# Nanobody edits against a nickel-type superoxide dismutase maturation protease

Target, the nickel-type superoxide dismutase maturation protease of an Acidobacteriota bacterium: MLIGLGLFRRVRVSGHSMSPLLNDGDEVLVNMKAYVKSAPQMGDLVLSRHPLKRDLHIIKKVERMEPDGRLHLHGINHLESTDSRSFGAVGVRSILGKVVSIVATKTS

Starting nanobody, numbered sequentially along the chain: QVQLVESGGGLVQPGRSLRLSCAASGYISKHNIMAWYRQAPGKQRELVASIGSGYRIYYADSVKGRFTISRDNGKNTVYLQMNSLKPEDTAVYYCNVIFGDYWGQGTQVTVSS

All structures and binding changes here were predicted by a model, not measured.

## Mutant 1: F99→L/D101→S

Note: F99→L/D101→S was expected to weaken the complex greatly. In the starting binder's CDR3, F99 lay along target strand residues V99, V100, S101 and I102, while D101 rested on target G43. The mutant could not be placed reliably, and the effects of losing the ring and the charge were inseparable.

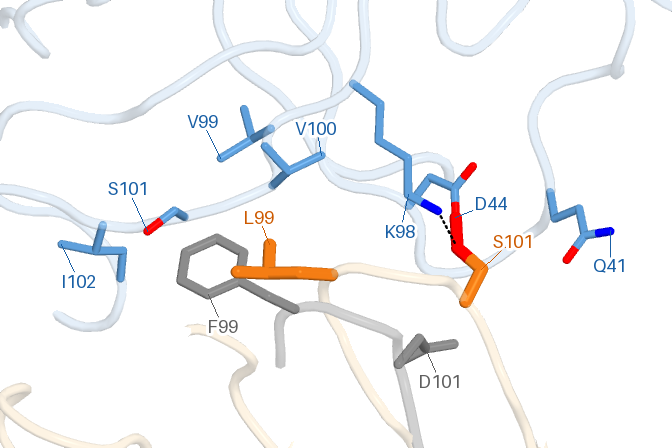
F99→L/D101→S near target D44 and K98 to I102, with old side chains gray, new ones orange and target residues blue. Dashes in these pictures mark polar contacts in a single prediction; the description keeps to bonds found in a majority of the models.

## Mutant 2: S50→Y/R56→F

S50→Y/R56→F rendered the binder far less potent in the prediction. In CDR2, S50 had grazed target L21. R56 had hydrogen-bonded to the target's L21 backbone, packed against its N23 and formed a salt bridge with its D26. Phenylalanine can supply neither polar bond, a plausible reason why no dependable pose emerged.

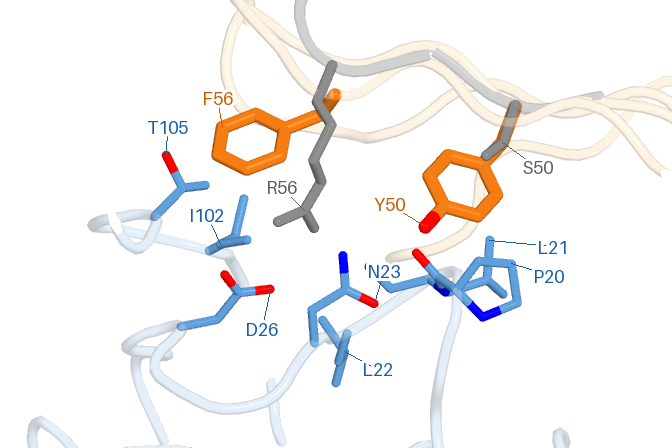
S50→Y/R56→F laid onto the earlier pose, near target P20, L21, N23 and D26.

## Mutant 3: H31→G/I98→V

The H31→G/I98→V variant was predicted to bind far more strongly than the incumbent. In CDR1, G31 kept the backbone-to-backbone hydrogen bond with target I102 but lost histidine's additional bond. In CDR3, V98 still touched target L21 but no longer L45. Binder S53 newly reached target I102, so smaller side chains may have allowed a better fit. This became the incumbent.

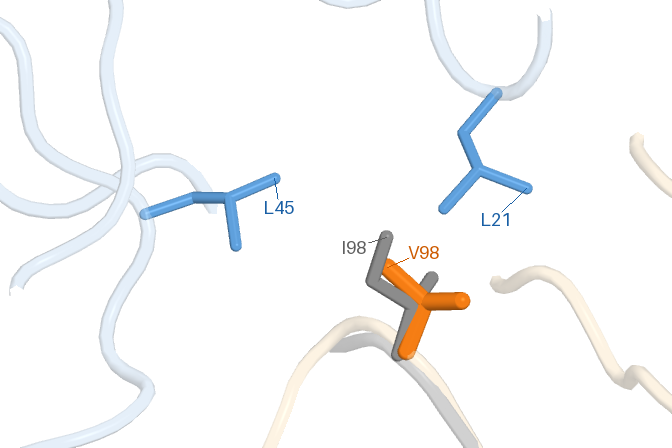
I98→V beside target L21 and L45.

## Mutant 4: G31→D/S50→F/R56→H

Note: G31→D/S50→F/R56→H was expected to weaken the complex sharply. D31 lost the backbone bond to target I102, and H56 still bonded to target L21 but gave up the D26 salt bridge. F50 covered target P20 and L21, while binder L47 and S53 lost their contacts with target L21 and I102, respectively. The new aromatic packing apparently could not compensate.

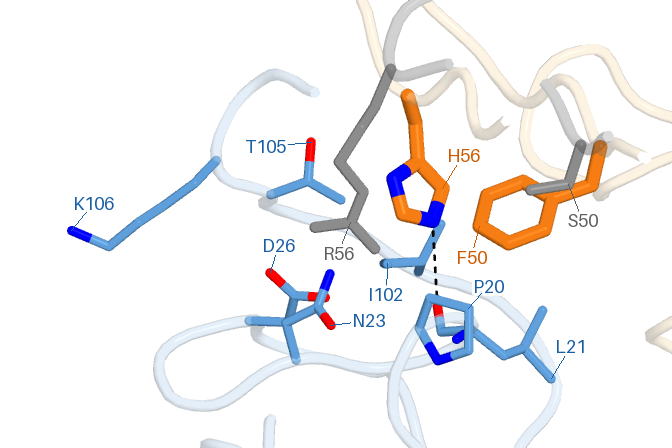
S50→F/R56→H near target P20, L21, D26 and T105.

## Mutant 5: S53→G/V98→S

S53→G/V98→S made the binder much less potent in the model. G53 left target I102, and S98 moved from target L21 to V100 as the pose shifted. Binder I33 also moved to target V100, and framework L47 left target P20 and L21. A nonpolar residue at 98 may have helped hold the binder over that hydrophobic loop.

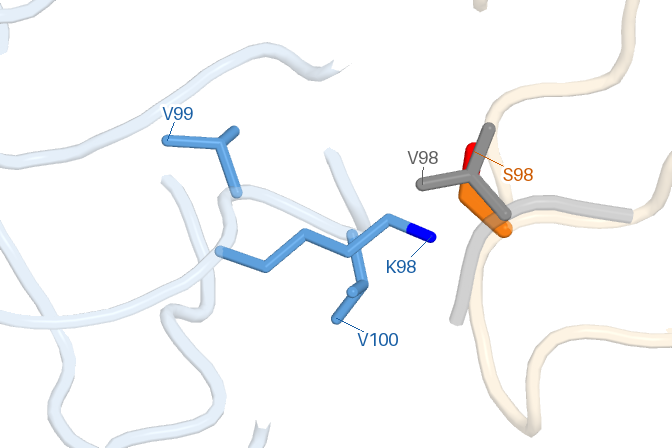
V98→S near target K98, V99 and V100, with the old binder laid onto the new pose.

## Mutant 6: Y58→N/F99→S

The Y58→N/F99→S variant was expected to bind far more weakly than the incumbent. Y58 in CDR2 had rested on target P20, and F99 had covered target L45 and V99 to I102. Small polar residues stripped nonpolar surface from both patches, which probably explained the lack of a credible pose.

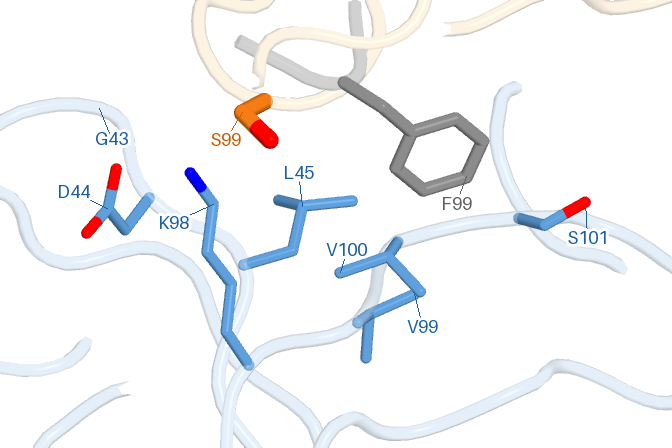
F99→S near target L45, V99, V100 and S101.

## Mutant 7: Y58→M/V98→H/D101→N

Note: Y58→M/V98→H/D101→N was predicted to weaken the complex greatly. The original residues had touched target P20, L21 and G43, respectively, but the mutant found no trustworthy placement. A bulky, polar histidine may have suited target L21 poorly, though no edit was tested alone.

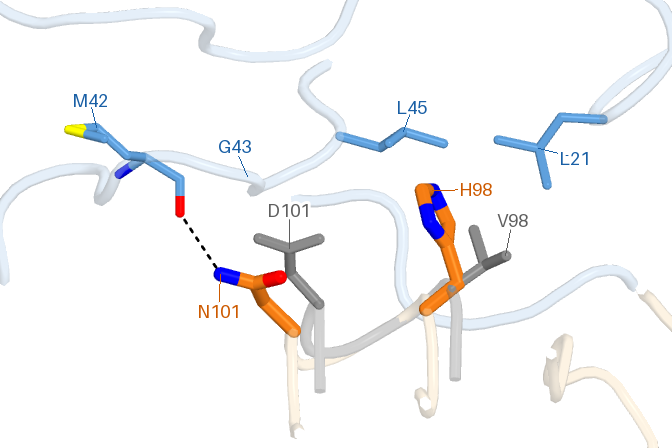
V98→H/D101→N near target L21, M42, G43 and L45.

## Mutant 8: G31→K/F99→I

G31→K/F99→I rendered the binder less potent by prediction. K31 lost the backbone bond to target I102, and binder S53 lost that contact too. I99 reached only target V100 and I102, suggesting that its branched shape covered the strand less well. A new salt bridge between binder D101 and target K61 apparently did not offset these losses.

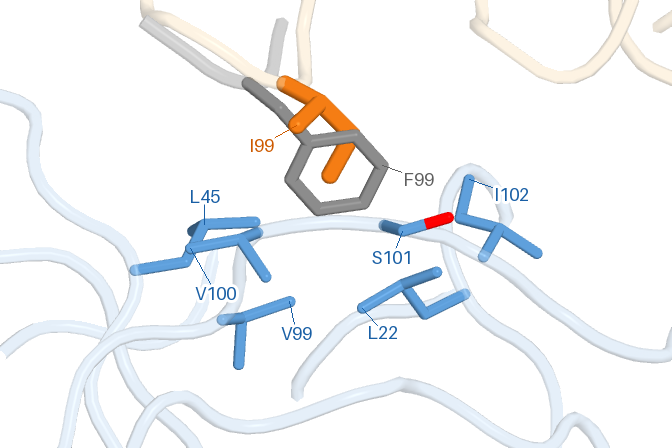
F99→I near target L45 and V99 to I102.

## Mutant 9: S53→P/Y58→W

The S53→P/Y58→W variant was predicted to bind more strongly than the incumbent. The partners stayed the same: P53 lay against target I102 and W58 against target P20. Proline may have stiffened CDR2 while offering a nonpolar surface, and tryptophan gave the target's proline a broader ring face. Both edits were carried forward.

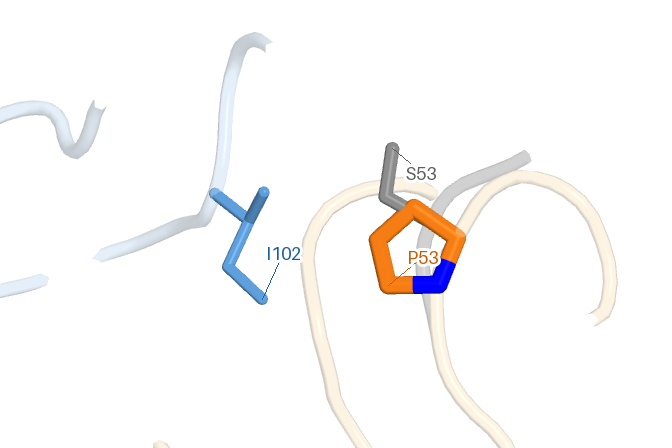
S53→P beside target I102.

## Mutant 10: G31→N/P53→S/D101→N

Note: G31→N/P53→S/D101→N was expected to weaken the complex substantially. N31 lost the backbone bond to target I102, and S53 made no lasting contact. N101 stayed on target G43 and added a hydrogen bond to the target's M42 backbone. Releasing target I102 at two points probably outweighed that addition.

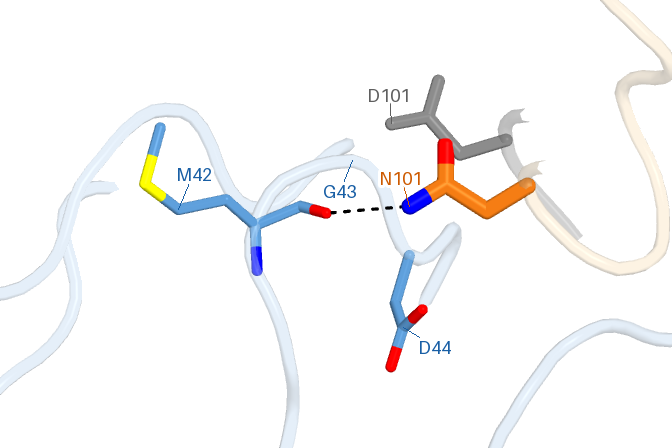
D101→N near target M42, G43 and D44.

## Mutant 11: W58→N/V98→I/D101→N

W58→N/V98→I/D101→N lowered the binder's modelled potency. N58 still touched target P20 and bonded to its backbone, I98 regained target L45, and N101 simply rested on target G43. These contacts did not explain the decline, although asparagine offers a proline much less surface than tryptophan does.

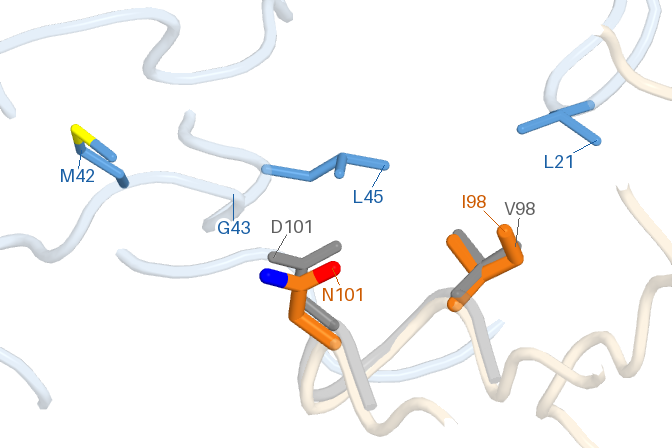
V98→I/D101→N near target L21, M42, G43 and L45.

## Mutant 12: K30→S/N32→D

The K30→S/N32→D variant was expected to bind far more weakly than the incumbent. Neither CDR1 position held a steady target contact before or after. Elsewhere, binder F99 reached target L22, and binder D101 came close to target D44. Repulsion between these aspartates may have contributed, but the cause remained uncertain.

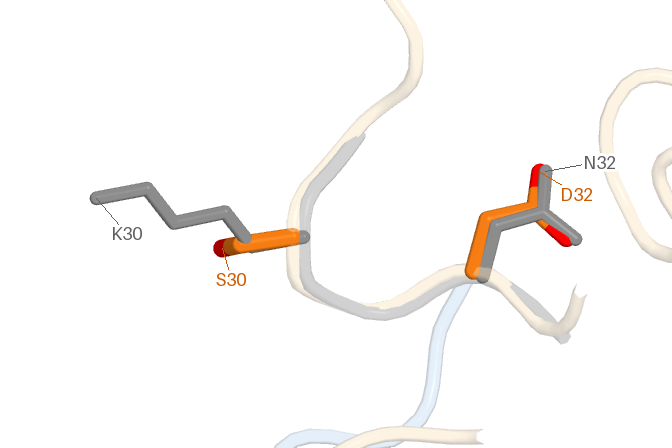
K30→S/N32→D, with no target residue close enough to be drawn.

## Mutant 13: S29→H/I33→L/W58→M

Note: S29→H/I33→L/W58→M was predicted to weaken the complex greatly. In CDR1, H29 only brushed target S101, as serine had, and L33 kept isoleucine's contacts with target L21 and I102. The clearest change was M58 leaving target P20 for N23, suggesting that a flexible chain was a poor substitute for the ring.

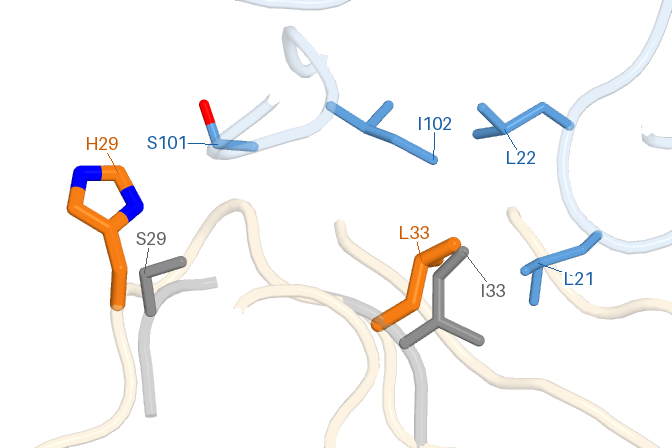
S29→H/I33→L near target L21, L22, S101 and I102.

## Mutant 14: G31→N/I33→V/W58→N

G31→N/I33→V/W58→N left the binder less potent in the model. This time N31 kept the backbone bond to target I102, so glycine was not essential for it. N58 stayed on target P20, but the shorter V33 scarcely reached target L21 and I102. Thinner hydrophobic packing at 33 or 58 was a likely cause.

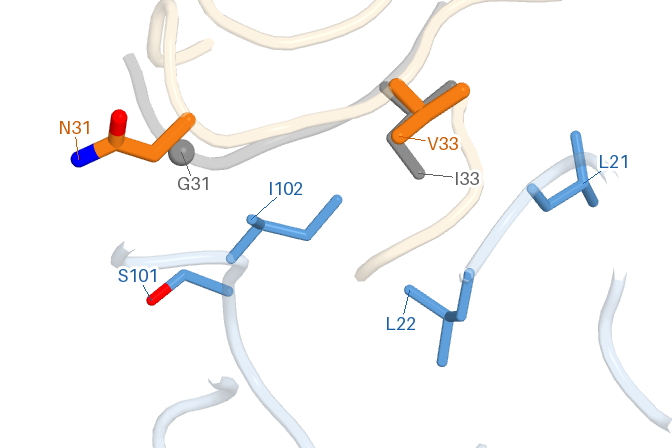
G31→N/I33→V near target L21, L22, S101 and I102.

## Mutant 15: I33→V/R56→Q

The I33→V/R56→Q variant was expected to bind more weakly than the incumbent. V33 again fell short of target L21 and I102. Q56 hydrogen-bonded to target D26, but lacked arginine's salt bridge and its contacts with target L21 and N23. Either loss could have accounted for the result.

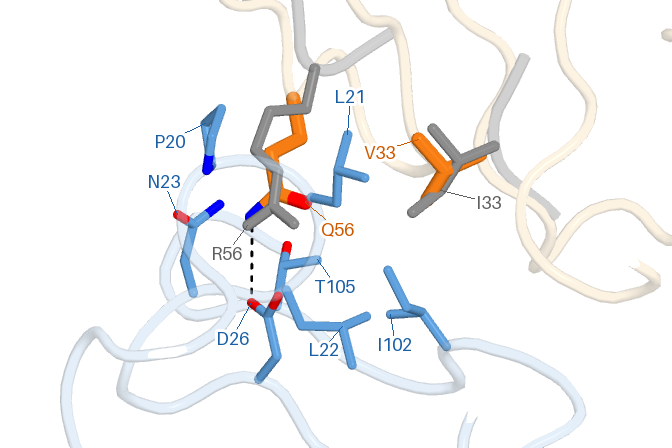
I33→V/R56→Q near target L21, N23, D26 and I102.

## Mutant 16: N32→D/F99→L/D101→N

Note: N32→D/F99→L/D101→N was expected to strengthen the complex. D32, like N32, made no steady contact. L99 gave up target I102 but kept L45, V99, V100 and S101. N101 stayed on target G43 and hydrogen-bonded to the target's M42 backbone and to D44. A neutral amide plausibly suited this acidic neighbour better than aspartate. Each edit had also appeared in a losing mutant, so the gain was credited only to the combination, which became the incumbent.

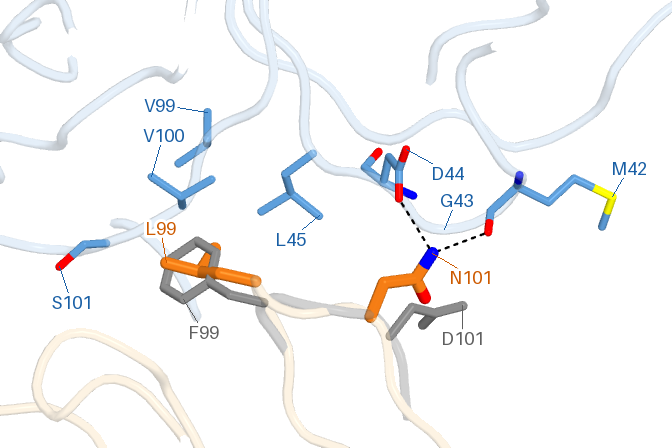
F99→L/D101→N near target M42 to L45 and V99 to S101.

## The best design

Mutant 16 was the best overall and was predicted to bind far more strongly than the start, with a confidently modelled interface. It carried H31→G/N32→D/S53→P/Y58→W/I98→V/F99→L/D101→N.

Final sequence: QVQLVESGGGLVQPGRSLRLSCAASGYISKGDIMAWYRQAPGKQRELVASIGPGYRIWYADSVKGRFTISRDNGKNTVYLQMNSLKPEDTAVYYCNVVLGNYWGQGTQVTVSS

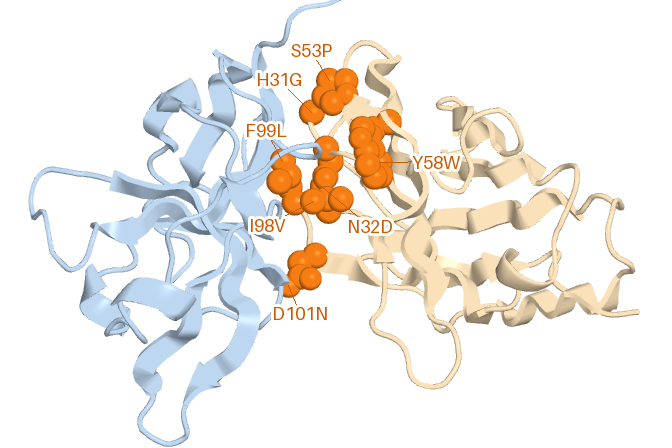
The final complex, with the target pale blue, the binder pale orange and side chains that differ from the start as orange spheres.

## What this target wants from a binder

The predictions favored nonpolar cover for two patches. On the target's P20–L21 loop, this came from binder I33, L47, V98 and an aromatic residue at 58, tryptophan in the best design. Along target L45 and V99 to I102, they favored leucine or phenylalanine at binder 99, with I33 and P53 against target I102.

Three polar anchors completed the favored interface. Binder G31 bonded through its backbone to target I102, and binder R56 paired with target D26 while bonding to the L21 backbone. Binder N101 bonded to target M42 and D44, though it made both bonds only in the best design.

The predictions disfavored mutants that replaced R56, shortened I33, removed the ring at 58, or put aromatics at 50, charges at 31 or polar residues at 98 or 99. Every edit was tested alongside others, so these preferences remained inferences from combinations.